Reshaping a nanobody against a DUF2283 protein

An arginine sits just past the end of a strand in the target, a DUF2283 domain-containing protein from Chloroflexota, with acidic residues close by in the same loop. The binder is a nanobody of 122 residues. Every structure and effect described here comes from prediction, and none from experiment.

Target sequence: MGRRWTQMKRGRFCRMRITRDLRVDALYIRFIDEPVGVITHRPSEDVAINYVPDGRVVGIEVLDASEYVFPAQERRIVVQNMEVVPA

Starting nanobody: EVQLQASGGGLVQAGGSLRLSCAASGSFYYINYAAWYRQSPGKERELVAKSLDGRIIYADSVKGRFTISNDAAKNTVDLQMNSLKPEDTAVYYCNAEVPIDPDDPDIGLNVWGQGTQVTVSS

Backbone model:
Amino acid sequence: MGRRWTQMKRGRFCRMRITRDLRVDALYIRFIDEPVGVITHRPSEDVAINYVPDGRVVGIEVLDASEYVFPAQERRIVVQNMEVVPA
Amino acid sequence: EVQLQASGGGLVQAGGSLRLSCAASGSFYYINYAAWYRQSPGKERELVAKSLDGRIIYADSVKGRFTISNDAAKNTVDLQMNSLKPEDTAVYYCNAEVPIDPDDPDIGLNVWGQGTQVTVSS
Repeated sequence: MGRRWTQMKRGRFCRMRITRDLRVDALYIRFIDEPVGVITHRPSEDVAINYVPDGRVVGIEVLDASEYVFPAQERRIVVQNMEVVPA
Repeated sequence: EVQLQASGGGLVQAGGSLRLSCAASGSFYYINYAAWYRQSPGKERELVAKSLDGRIIYADSVKGRFTISNDAAKNTVDLQMNSLKPEDTAVYYCNAEVPIDPDDPDIGLNVWGQGTQVTVSS
């Protein structure tokens, strides 16, 4: 059947990827690779939520992450009920 | 509906300069936030510069050499690249947030332009 490319058009959930980008002091959490029709909701200058029109979340971006999301003394995260895969 | 067109790439000698321009066209109210990214072969795309309301973020590798500027009257976002190095060789992409509702600037379309190649020779 001629349906081999349908899944590429809508974007699919990926393995959740958490990226700390030290070059720009940002944190990004990605849920969907290759999304189509991305809408950004930016409740502040430093926080963006990206989603597609059907409501699925593409990712979350936090700029100036050392100010807003990382306590000065904490360098670890707690992960519960999930399997962590090394990058 | 909204298209971004990046231009200004090319071949330049190390130490030289280029100016990239990103122009918006189509049906939109204004460009709210904009950025330039780049991608080298075999590497992941990286943020180069982002222009926010009253603040600009640069990657450490380009600080002092690159300048992003926003011209609201022309609906362009430019990247002035000085003191270019071979390591700056990449395809450069512009990205912008364009409000869907002019009365709610916190929500916009996230639009990408096609890439423009920058090649810096030794």

Numbering runs sequentially along each chain, without an antibody scheme. The arginine is target R42. In the starting model, the binder's CDR3 runs alongside target V38 to R42, CDR2 faces target E45, D46, E61 and L63, and the framework meets target R23 and V24. Replacements are always in the binder, and each mutant is built on the running best, initially the starting design.

The first mutant is L52G/E97F. L52 in CDR2 rests against target E45 and L63, while E97 in CDR3 lies on target T40 and forms a salt bridge with R42. With both replacements in place, the binder is predicted to underperform the running best by a wide margin. The model finds no reliable binding arrangement. Losing either the leucine's bulk or the glutamate's charge could be responsible.

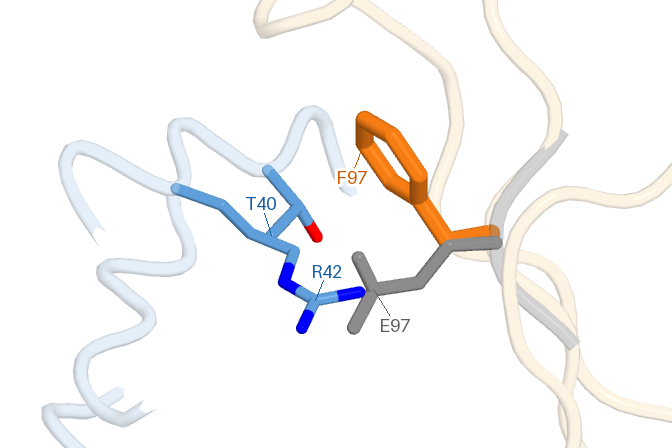
E97F beside target T40 and R42, with the old side chain in gray, the new one in orange and target residues in blue. Here and below, any dashes link polar atoms that lie close in one sampled model; some don't hold up in repeat predictions, and the text doesn't count them.

Y33K/L52G removes the same leucine and changes Y33 in CDR1, whose ring lies against target R42. Predicted engagement of the target wanes sharply, again without a dependable pose. Lysine might be repelled by R42, although L52G is common to both mutants and could explain both outcomes.

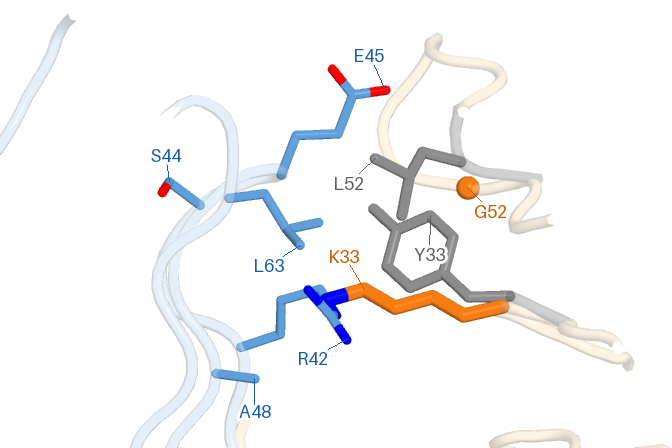
Y33K/L52G overlaid on the earlier design's pose, near target R42, E45 and L63.

In R55A/D106S, CDR2 gives up the arginine that pairs with target D46, and CDR3 changes a residue whose backbone hydrogen bonds to that of target R42. Given this pair, the model expects greatly diminished binding and cannot place the binder with confidence. Serine can make the same backbone bond, so the missing positive charge at 55 is the likelier cause.

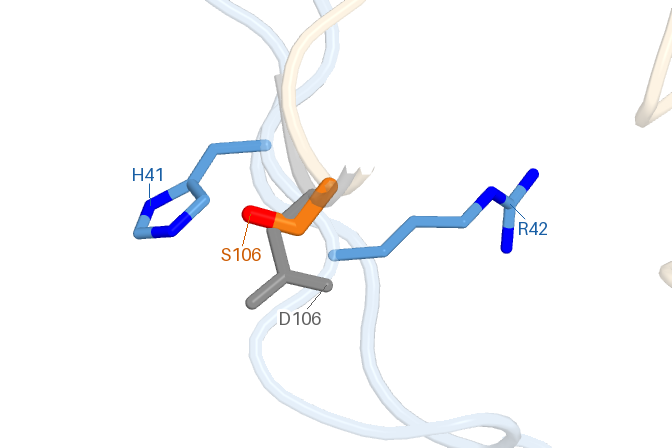
D106S beside target H41 and R42.

Y33W/G54V enlarges the ring next to target R42 and adds a side chain to a CDR2 glycine that only grazes target E45. In simulations, this mutant is predicted to bind far less favorably than the running best. No trustworthy pose emerges. Tryptophan may crowd R42, or the branched valine may strain the loop.

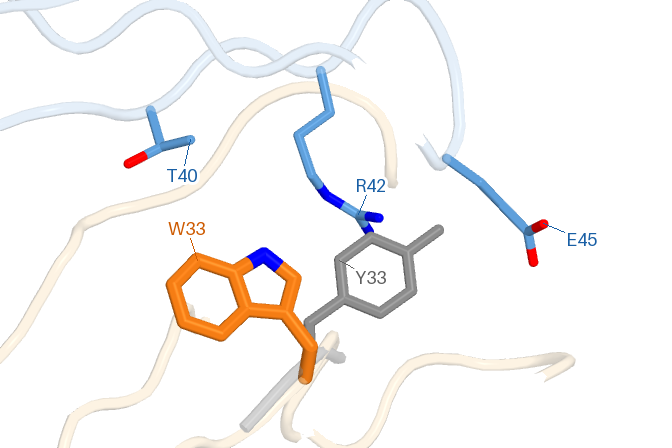
Y33W near target T40, R42 and E45.

Y33V/D106K changes the tyrosine lying against target R42 and the aspartate bonded to its backbone. The computed verdict is improved binding. V33 still touches R42, and K106 keeps the backbone bond while gaining a hydrogen bond to the backbone of target P43. Binder D53 loses its backbone hydrogen bond to target E45. The smaller residue at 33 may ease the fit, or removing the aspartate may suit the target's acidic loop. Both replacements are carried into the running best.

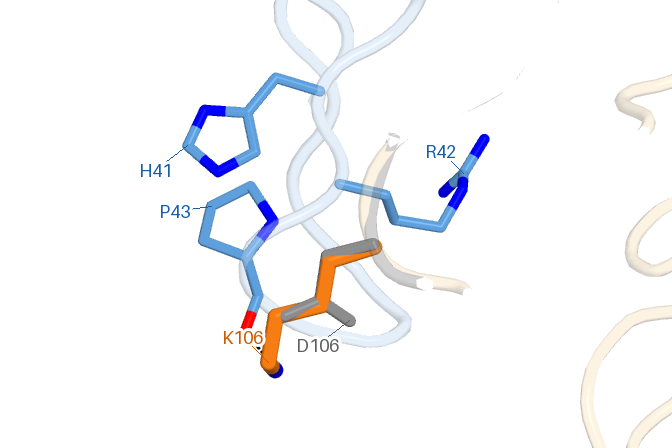
D106K beside target H41, R42 and P43.

Next comes D53G/G108P. D53 in CDR2 now sits against the like-charged target E45, and G108 in CDR3 makes a backbone hydrogen bond with target T40. The pair is predicted to weaken binding severely, and the model settles on no convincing complex. Proline lacks an amide hydrogen and restricts the backbone, so it plausibly disrupts pairing with the target strand, masking any benefit of removing the aspartate.

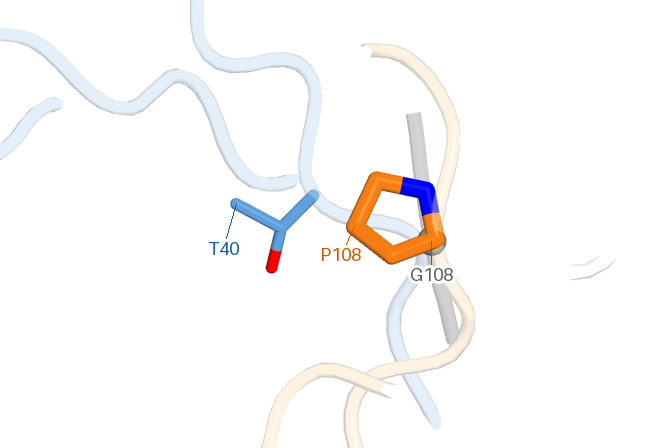
G108P beside target T40.

R55K/I107L alters R55, here salt-bridged to target E45, D46 and D64, and I107 in CDR3, which leans on target H41. So modified, the binder appears in the model to match the running best, which stays unchanged. K55 keeps D46 and D64, L107 touches target I39 as well as H41, and binder K106 settles against target R42. Preserving charge at one position and hydrophobicity at the other seems sufficient.

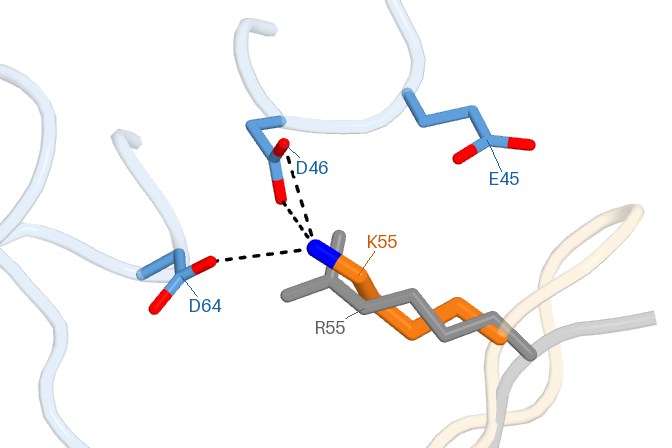
R55K among target E45, D46 and D64.

L52I/K106A changes the leucine against target E45 and the lysine bonded to the backbones of target R42 and P43. Modelled engagement persists at about the same level, and neither replacement is kept. I52 touches R42 and E45, while A106 retains the R42 backbone bond but loses the bond to P43. The lysine side chain therefore looks dispensable, unless isoleucine compensates for it.

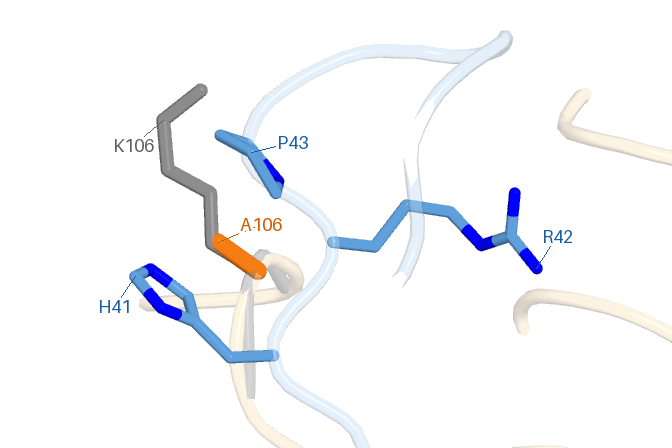
K106A beside target H41, R42 and P43.

L52W/G108A adds bulk to the leucine beside target E45 and the glycine paired with target T40. For this mutant the model expects diminished binding. W52 contacts target E45 and L63 and hydrogen bonds to the E45 backbone, and A108 keeps its T40 bond. Binder K50 gains contact with L63 as binder I57 loses it. The large ring may disturb CDR2 packing, or even a methyl group may be awkward at 108.

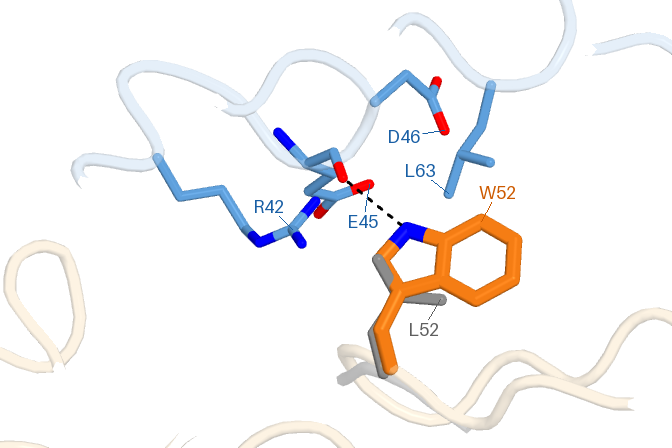
L52W near target R42, E45, D46 and L63.

D53P/G54R replaces the aspartate pressed against target E45 and the neighboring glycine, which has no stable target contact. This mutant is predicted to bind more favorably than the running best. P53 rests on E45, and R54 adds packing, a salt bridge and a backbone hydrogen bond with that glutamate. Exchanging repulsion for attraction is a likely reason, though the two contributions cannot be separated. Both join Y33V/D106K in the running best.

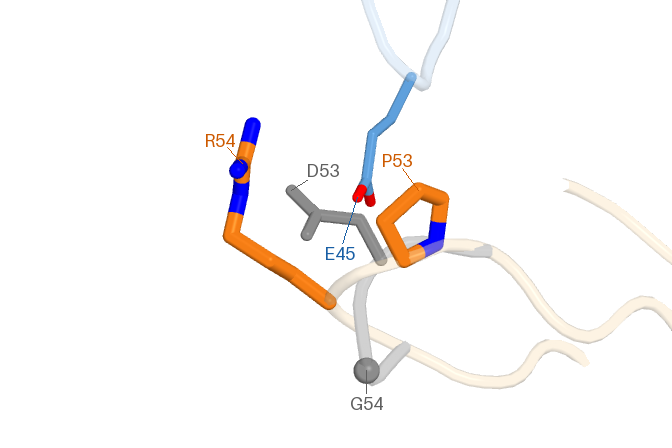
D53P/G54R beside target E45.

E97T/K106W changes the glutamate that touches target T40 and pairs with R42, along with the lysine now lying across target R42 and P43. The prediction is weakened binding. T97 merely brushes T40 and has no salt bridge, W106 holds on to R42 but not P43, and binder R55 loses its bridge to target E45. Since alanine was tolerated at 106, the lost charge at 97 is a reasonable suspect, but tryptophan's size may also matter.

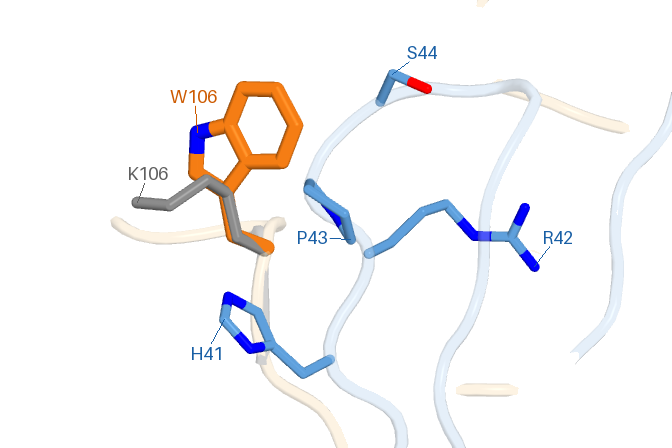
K106W beside target H41, R42, P43 and S44.

P53V/L109F alters the proline on target E45 and a CDR3 leucine that skims target V38 and I39. Together they leave predicted binding essentially as it is and are not retained. V53 makes a backbone hydrogen bond to E45, and F109 remains at the fringe of the interface. Proline itself is apparently not required at 53.

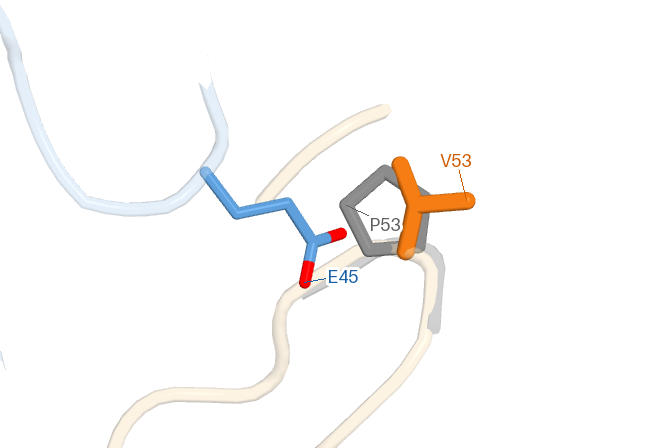
P53V beside target E45.

R55K/I57L makes conservative changes in CDR2, where R55 pairs with target E45 and D46 and I57 rests on target L63. With these in place, the modelled binder is level with the running best, which stands. K55 pairs with target D46 and D64, L57 stays on L63, and binder L52 picks up target R42. The acidic cluster seems to accept either positive side chain.

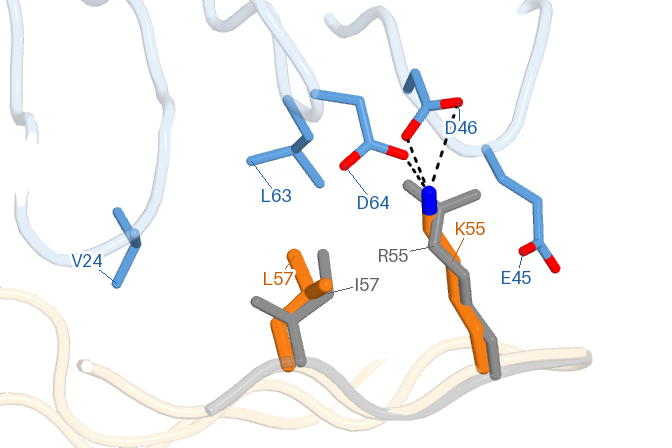
R55K/I57L near target V24, E45, D46, L63 and D64.

K50R/N110Y involves K50 in CDR2, which pairs with target E61 close to the like-charged R42, and N110 in CDR3, which packs and backbone-pairs with target V38 and hydrogen bonds to T40. Computed engagement falls steeply. R50 keeps the same neighbors and Y110 keeps V38, but the T40 bond disappears. That loss may be costly, as may fitting a larger positive group beside R42.

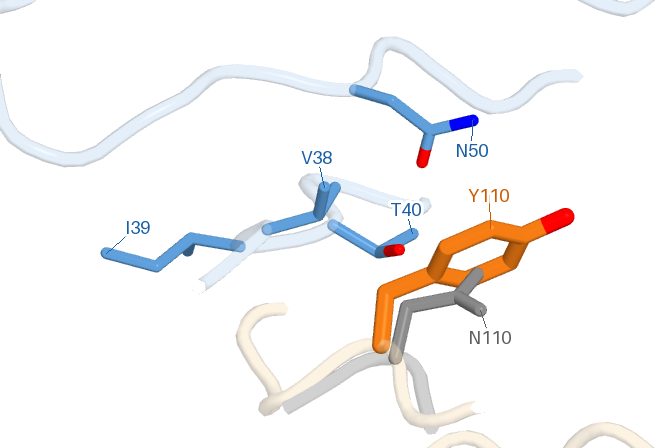
N110Y near target V38, I39, T40 and N50.

V33L/G108W enlarges a valine now only lightly touching target R42 and the glycine bonded to target T40. The model expects much poorer binding. Yet L33 packs against R42, W108 lies on T40 with its backbone bond intact, and binder I100 gains contact with target I39. The contacts do not explain the decline, though strain from the added bulk is possible.

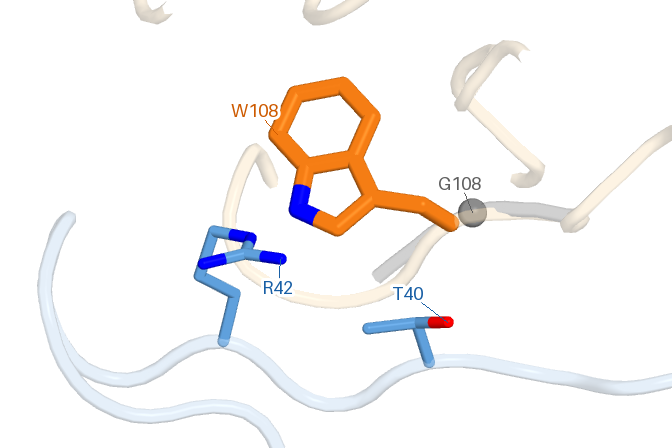
G108W beside target T40 and R42.

Y58W/G108R changes a CDR2 tyrosine in marginal contact with target R23 and V24, and again the glycine paired with target T40. From the simulated complex, the mutant is expected to bind less favorably than the running best. W58 stays peripheral, and binder I57 shifts from target L63 to V24. R108 keeps the backbone bond but presses against target R42. Repulsion may contribute, although neutral replacements at 108 also accompany declines, suggesting a general preference for glycine.

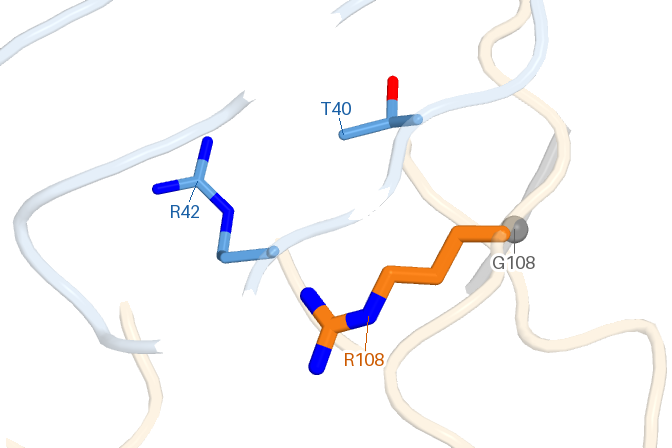
G108R beside target T40 and R42.

P53L/R54P replaces the proline resting on target E45 and the arginine that bridges and hydrogen bonds to it. The pair is predicted to weaken binding. Neither new residue holds a lasting target contact, though binder V33 and L52 now pack against target R42. Losing this grip on E45 is the probable cost.

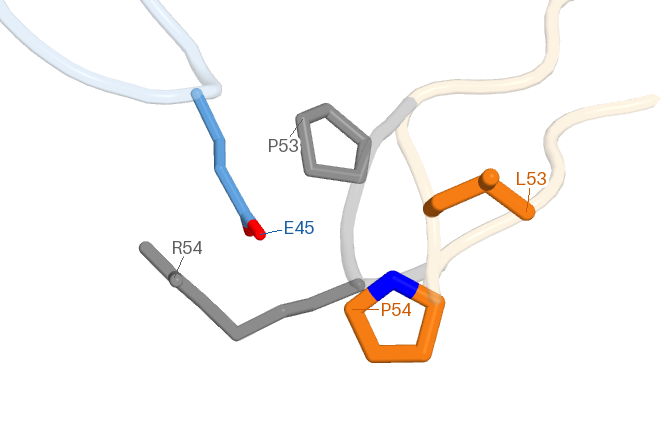
P53L/R54P beside target E45.

The best design overall is Y33V/D53P/G54R/D106K, predicted to bind far better than the start, with a confidently modelled interface.

Final nanobody: EVQLQASGGGLVQAGGSLRLSCAASGSFYYINVAAWYRQSPGKERELVAKSLPRRIIYADSVKGRFTISNDAAKNTVDLQMNSLKPEDTAVYYCNAEVPIDPDDPKIGLNVWGQGTQVTVSS

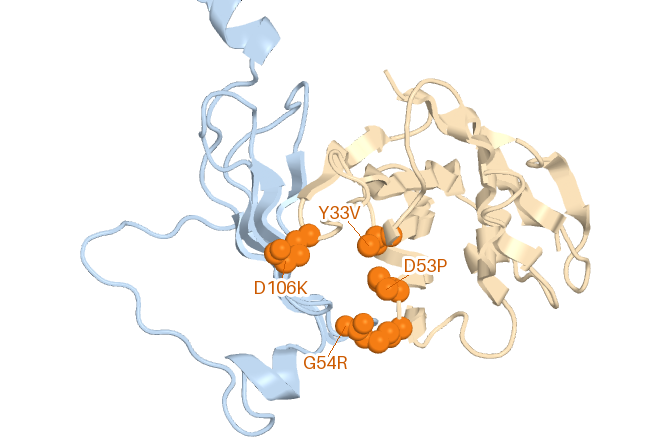
The final complex, with the target in pale blue, the binder in pale orange and side chains that differ from the start as orange spheres.

Because every mutant carries two replacements, preferences at single positions remain inferences. The predictions favor a CDR3 that pairs backbone to backbone with target V38, T40 and R42 through binder positions 110, 108 and 106. They favor glycine at 108, asparagine at 110 for its bond to T40, and isoleucine or leucine at 107 against target H41. Position 106 accepts lysine or alanine. Around target R42, the favored binder residues are glutamate at 97 and a compact valine at 33, with lysine at 50 reaching target E61.

Facing target E45, D46 and D64, the predictions favor a positive CDR2: arginine at 54, arginine or lysine at 55, and a neutral proline or valine at 53. Leucine or isoleucine suits 52 and 57, near target L63. The framework supplies E44 opposite target R17, E46 and D60 at target R23, and L47 on target V24, none of them varied here. The modelled outcomes argue against any replacement of G108, glycine or tryptophan at 52, enlarging residue 33, and removing the charges at 54, 55 or 97.